Target, a ToxN/AbiQ family type III toxin from Alkaliphilus oremlandii: MRLVIQSELGFFLTHFFMGRETMDKLKFYEINTNYIQYLKKYDHRVPNIDYKEHNKFLCGVVLDVNGNKYYAPVSSLCKEQQTNFIIKNNKGKSIASLRLSFMLPVPDRVLTIKNFKDEDYKYRRLLMEELKYLVFCQENGQ

Starting nanobody: QVQLQESGGGLVQAGGSLRLSCAASGSISSFNSVGWYRQAPGKQREFVAISILGVIKAAGSVKGRFTISRDNAKNTVYLQMNSLEPEDTAVYYCNVEKDYGSYWGQGTQVTVSA

Modelled complex:
Amino acid sequence: MRLVIQSELGFFLTHFFMGRETMDKLKFYEINTNYIQYLKKYDHRVPNIDYKEHNKFLCGVVLDVNGNKYYAPVSSLCKEQQTNFIIKNNKGKSIASLRLSFMLPVPDRVLTIKNFKDEDYKYRRLLMEELKYLVFCQENGQ
Amino acid sequence: QVQLQESGGGLVQAGGSLRLSCAASGSISSFNSVGWYRQAPGKQREFVAISILGVIKAAGSVKGRFTISRDNAKNTVYLQMNSLEPEDTAVYYCNVEKDYGSYWGQGTQVTVSA
């Protein structure tokens, strides 16, 4: 597999990860729904994350600014655009994206690490593939 | 949902400057991202500059020459273009992303003569 940073935003994300001496391994998280609904009343930039067949989840930490940790939604949308970090499987097929335009700062206390074991088999395998790709990119400076 | 109107394009000699404006319906402080893209004849639309939560990035080909900014009081996003080159000739589009939606203006023509 060729290492590819095809969009300027992909390069942009790499700078965020490498701007810190210590980088926590990327994980998937669920956010407390009451907290997100509360935030939406005060900040129009907060995305609607409780709207779909599967609950939306976040990937982080994608950016840390002065201790404010940012998390970005993962979506099945594979549209190439500068604000999407495309997630690929081991055959190079686009299978999801990390939606960086919709990243938000979230305190640790309202996040729960997403447990893949509660999902049906097909969805669990997809989540594992997505996370594997993201961690590979993180570890290789992509 | 979000309507965008670009302005400020035109004909300029190489080495000159232009400032593009993008007026938006709705408050620009509520947008997740604001950005500029361009499309030259016969080419695909390409990234120029973006601002996500105040973090700014420009394409390598325009880095140091083009600057994205915003004025919340005028509810307007800008692209300052300096040291223009003929290769910058294109239709320039404003893009915003809000609430998982992506919205585009109609574009403004920039033509840089040698």

The site combines a helical stretch of the target, from Q6 to T14, with loops around R45 and P47, Q81 to T83, and L100 to M103, the last adjoining strand residue R99. In the starting complex, the nanobody's CDR1 lies against target R45 and S101, and CDR2 covers target F12, L100 and M103. CDR3 reaches target P47, Q81, T83, S101 and F102, while the framework rests on target Q82. Numbering is sequential along each chain, with no antibody scheme applied.

All structures here are predicted, and every effect comes from comparing modelled interfaces, with nothing measured. Each candidate is judged against the parent sequence, the best design up to that point.

N32T+Y100G gives a far poorer predicted binder, with no reliable pose. In the parent, N32 of CDR1 hydrogen-bonds to the backbone of target R45 and lies against target R45, S101 and F102, while Y100 of CDR3 covers target P47, N48 and F102. Threonine shortens the polar reach and glycine removes the ring, so either could be responsible.

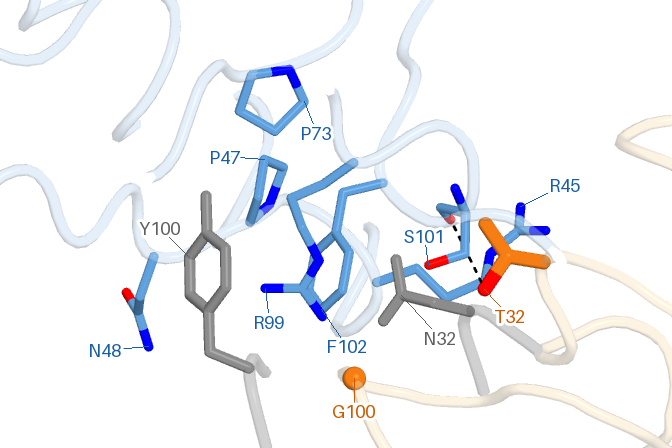
N32T+Y100G near target R45, P47, S101 and F102, with old side chains in gray, new ones in orange and target residues in blue. Only one of the repeated predictions is pictured each time, with dashes for its possible hydrogen bonds; some don't hold up in repeat predictions, and the text doesn't count them.

With N32K alone, the candidate is a much poorer predicted binder and finds no dependable placement. Lysine replaces a compact amide with a long, positive side chain, which probably sits badly beside target R45 and cannot reproduce the bond to its backbone.

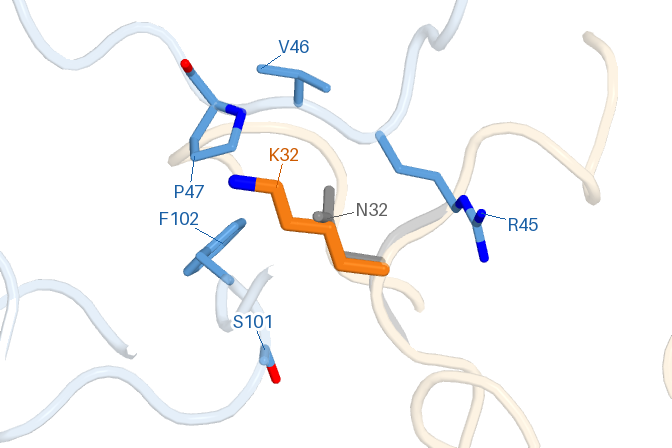
N32K laid onto the parent's pose, beside target R45, S101 and F102.

E97S, in CDR3, makes a far poorer predicted binder. The parent's glutamate hydrogen-bonds to target Q81, T83 and S101, tying two loops together. Serine is neutral and probably too short to span them, and the complex no longer models convincingly.

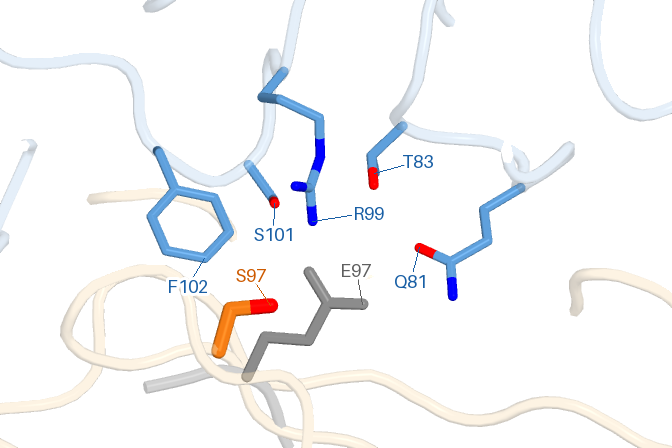
E97S with target Q81, T83, R99 and S101.

The pair I52N+K98S is also a much poorer predicted binder, its position on the target uncertain. I52 in CDR2 rests on target L100, S101 and M103, whereas K98 in CDR3 makes no lasting contact. An amide on that largely nonpolar patch is a plausible cause, but the substitutions are not separated.

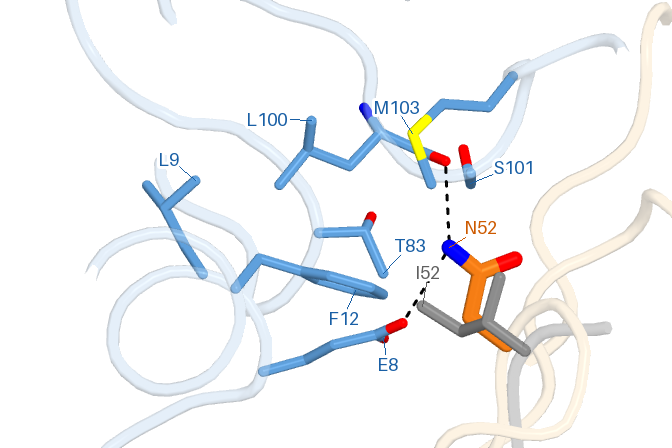
I52N with target L100, S101 and M103.

N32I is neither a better nor a poorer predicted binder. The nanobody adopts a different pose, in which isoleucine meets target L100 and M103 and the bond to the target R45 backbone is gone. Nonpolar contact may compensate in this arrangement, but the parent stays.

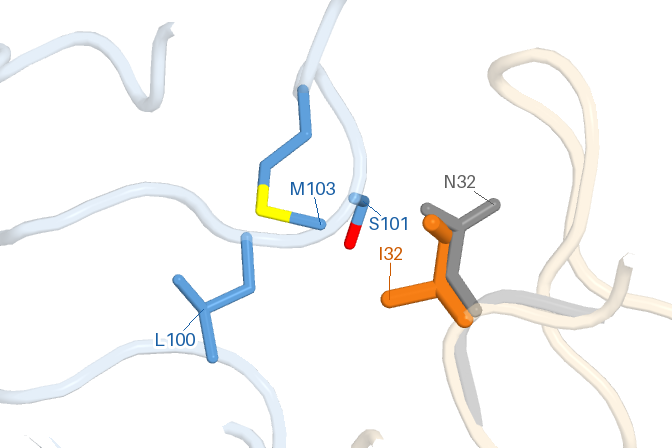
N32I near target L100, S101 and M103, with the old binder laid onto the new pose.

Y100R yields a far poorer predicted binder, for which no trustworthy pose emerges. Arginine puts a positive charge where tyrosine lay on target P47 and F102. That surface is nonpolar and has target R99 nearby, so the charge is probably unwelcome.

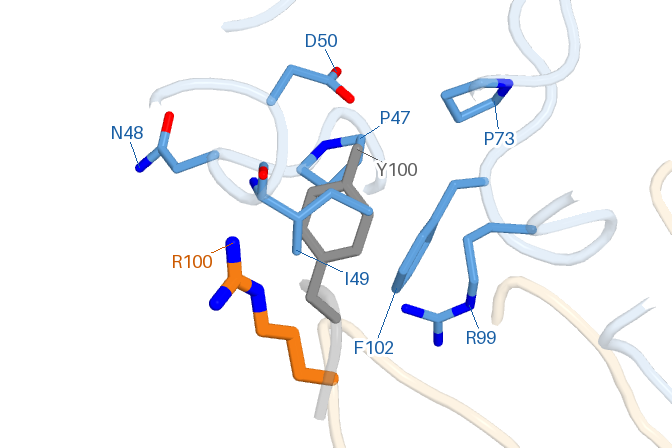
Y100R among target P47, N48, R99 and F102.

Combining N32S+Y100T produces a much poorer predicted binder with no settled orientation. Both side chains shrink, which may weaken the bond to the target R45 backbone and uncover target P47 and F102. Their separate shares are unknown.

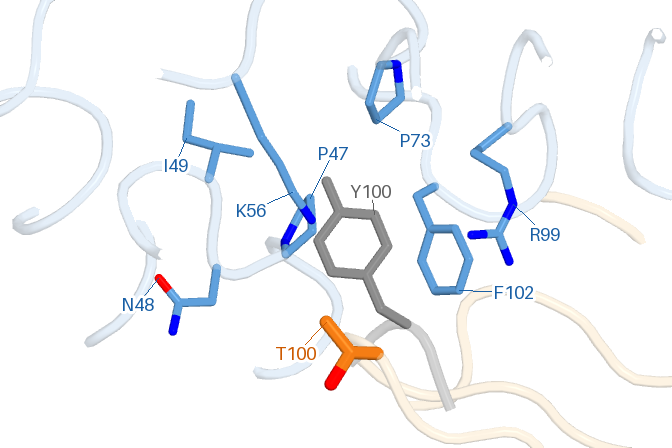
Y100T laid onto the parent's pose, near target P47, N48 and F102.

F31Y, in CDR1, is about as good a predicted binder as the parent. Either ring only grazes target R45, so the added hydroxyl seems to have little to work with. Elsewhere, nanobody I52 gains contact with target F12 and nanobody E97 stops packing against target T83. The substitution is not kept.

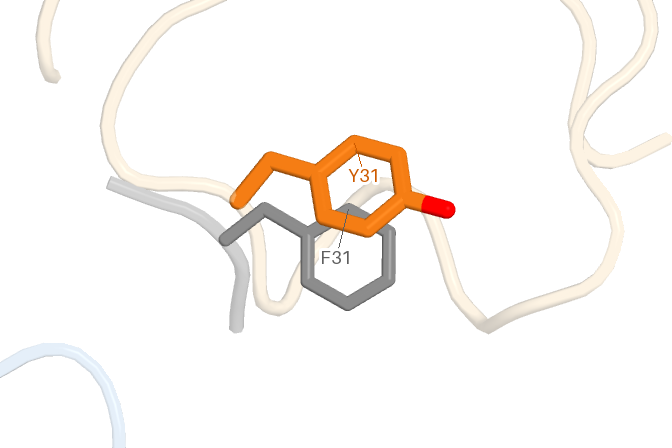
F31Y, with no target residue close enough to be drawn.

K98Y+G101A leaves an essentially unchanged predicted binder. Neither CDR3 position has a steady contact in the parent. The new tyrosine brushes target H44 and F102 and the alanine brushes target F102, while nanobody N32 loses its packing on target S101. Such glancing contacts appear to add little, and the parent is retained.

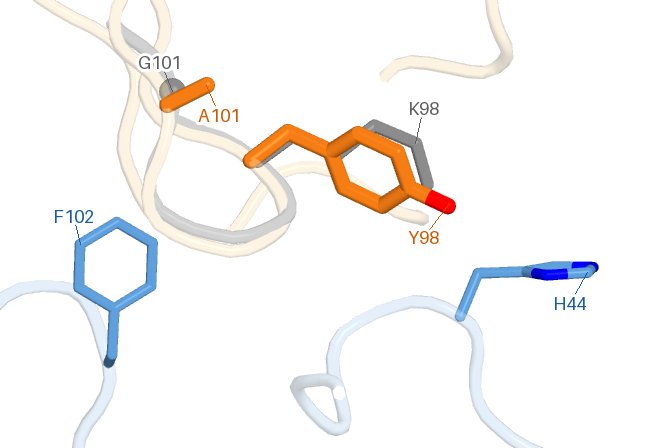
K98Y+G101A beside target H44 and F102.

For K98T+Y100I, the result is a far poorer predicted binder that cannot be placed reliably. K98 has no stable contact to lose, which points to the loss of tyrosine from target P47, N48 and F102. Isoleucine is nonpolar but short and branched near the backbone, so it may fit poorly, although threonine could also disturb the loop.

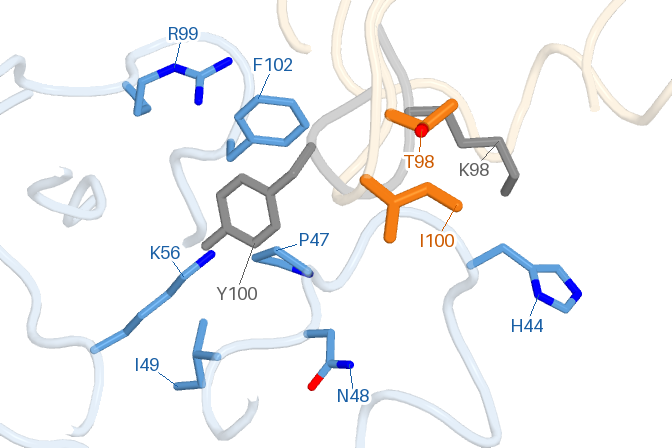
K98T+Y100I laid onto the parent's pose, near target H44, P47, N48 and F102.

Reversing a charge with E97K gives a much poorer predicted binder, again without a credible pose. Lysine cannot accept hydrogen bonds from target Q81, T83 and S101, and it would bring a positive charge close to target R99. Together with the serine result, this suggests a need for an acidic group.

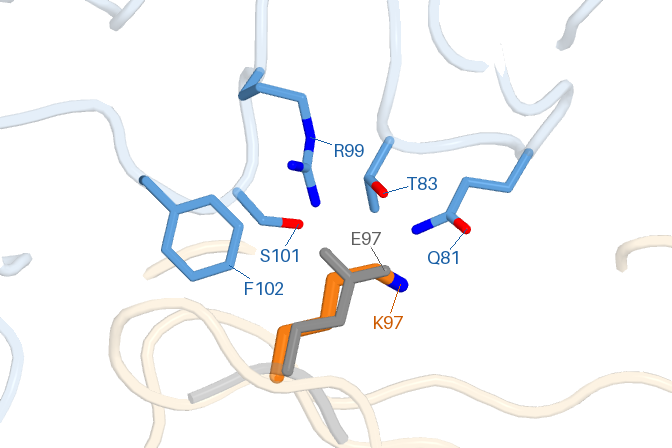
E97K laid onto the parent's pose, near target Q81, T83, R99 and S101.

I52F makes a better predicted binder and becomes the parent sequence. The pose shifts, and the ring lies on target L13, T83 and S101, where isoleucine met target L100, S101 and M103. Nanobody N32 gains a hydrogen bond to the backbone of target S101, framework Y37 trades packing on target Q82 for a bond to its backbone, and nanobody I50 comes against Q82 too. Nanobody S33 loses its bond to target S101, and nanobody L53 leaves target R45. The benefit may owe as much to this reseating as to the ring.

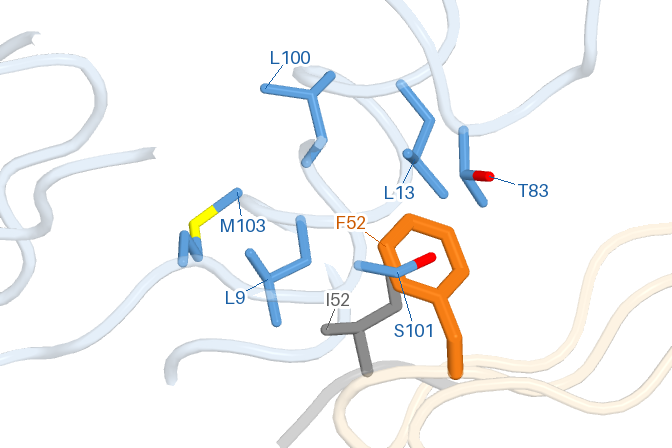
I52F among target L13, T83, L100, S101 and M103.

From the new parent, F52S is a far poorer predicted binder. Serine only skims target L13 and S101 and no longer rests on target T83. Nanobody L53 picks up target S101, but D99 in CDR3 loses its contacts with target P47 and N48, including a backbone hydrogen bond. Too little packing at position 52 apparently loosens the wider interface.

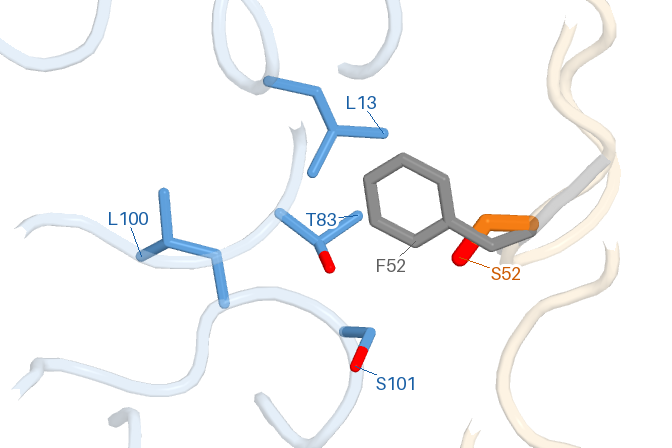
F52S with target L13, T83, L100 and S101.

A better predicted binder comes from Y100M, which is carried forward. In the shifted pose, tyrosine contacts target P47, I49, Y51, K56, P73 and F102 and hydrogen-bonds to target Y51. Methionine gives up that bond but keeps target P47, P73 and F102, packs against target R99 and preserves the main-chain bond to it. Nanobody E97 gains a bond to target Q81, while nanobody G54 and D99 lose contacts with target Q6 and P47, respectively. A long, flexible, uncharged side chain probably fits this hollow well. The earlier substitutions here were made before the shift, so they are not a strict comparison.

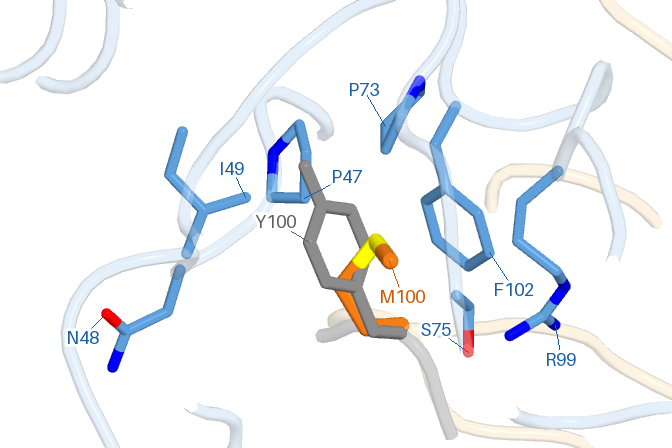
Y100M among target P47, P73, R99 and F102.

S30P, in CDR1, turns the parent into a much poorer predicted binder with no well-defined pose. Serine makes only faint contact with target H44 and R45, so lost contacts do not explain this. Proline may distort the loop that positions nanobody N32.

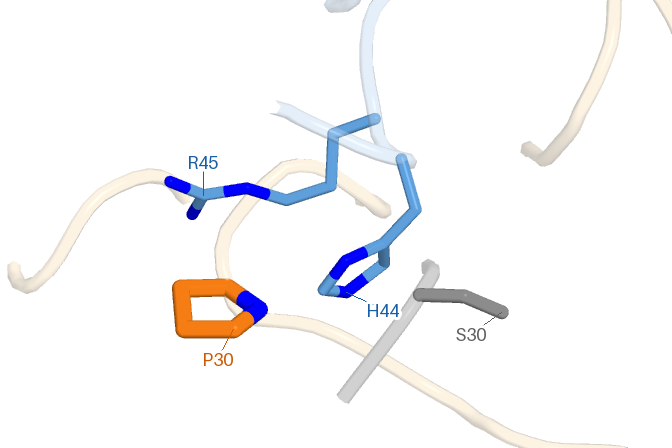
S30P laid onto the parent's pose, near target H44 and R45.

After D99E, the candidate is a comparable predicted binder. The longer CDR3 acid keeps the hydrogen bond to the backbone of target N48, adds one to its side chain, and packs against target P47 and N48. The extra contacts bring no clear gain, and the parent keeps D99.

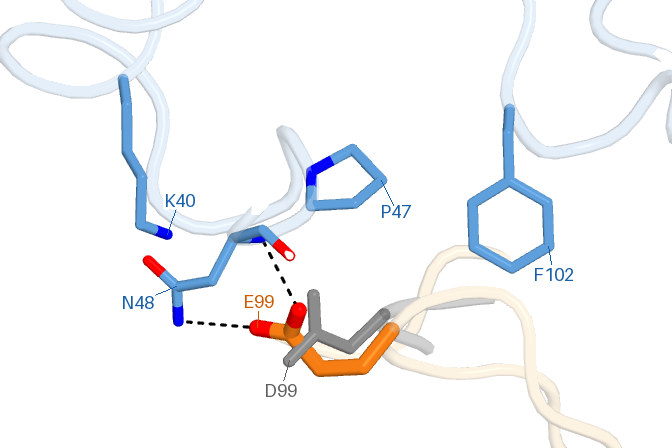
D99E with target K40, P47, N48 and F102.

F52T+E97D gives a better predicted binder and is adopted. Threonine rests on target T83, giving up the ring's contacts in this parent with target L13, L100, S101 and M103, while nanobody L53 moves onto target S101. Aspartate keeps the glutamate's hydrogen bonds to target Q81, T83 and S101, its salt bridge with target R99 and its contact with target F102, and adds packing on target S101. The backbone of nanobody G101 gains a bond to target R99, and nanobody N95 loses one to target Q81. The smaller pair may let the loops sit closer, but neither substitution can be credited alone.

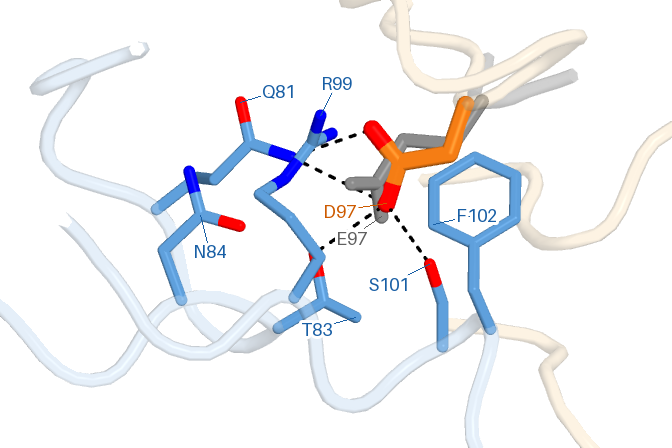
E97D with target Q81, T83, R99, S101 and F102.

The best design overall carries I52T+E97D+Y100M relative to the start. It is a far better predicted binder than the starting nanobody, and its interface is modelled with confidence.

Final sequence: QVQLQESGGGLVQAGGSLRLSCAASGSISSFNSVGWYRQAPGKQREFVAISTLGVIKAAGSVKGRFTISRDNAKNTVYLQMNSLEPEDTAVYYCNVDKDMGSYWGQGTQVTVSA

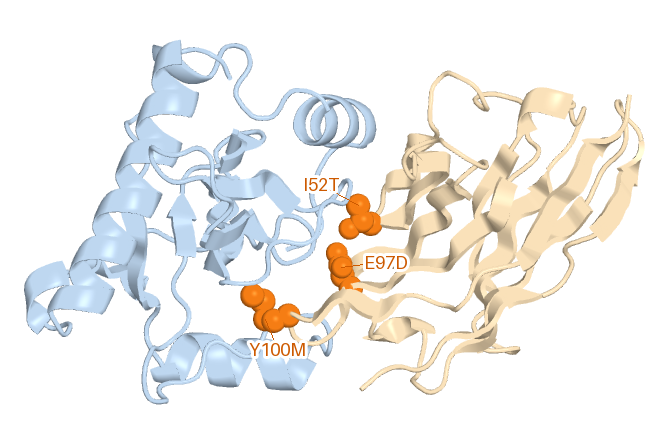
The final complex, with the target in pale blue, the nanobody in pale orange and side chains that differ from the start as orange spheres.

For this target, the predictions favor an acid at nanobody position 97, bonded to target Q81, T83 and S101 and paired with target R99. Glutamate and aspartate both serve, while serine and lysine do not. Position 100 suits a long, uncharged side chain against target P47, P73 and F102, with methionine preferred to tyrosine in the shifted pose. Arginine fares badly there, as do glycine, threonine and isoleucine, though those appear only alongside other substitutions.

Asparagine at nanobody position 32 supplies bonds to the backbone of target R45 and S101, and isoleucine matches it only in another pose. Position 52 appears to need some packing but not necessarily a ring: phenylalanine helps, threonine works alongside D97, and serine falls far short. Around these positions, nanobody L53 and V55 cover target L9, and framework Y37 and F47 hold target Q82. The predictions argue against a positive charge at nanobody positions 32, 97 or 100 and against proline at 30, and they show little return from the larger side chains tried at 31, 98, 99 and 101.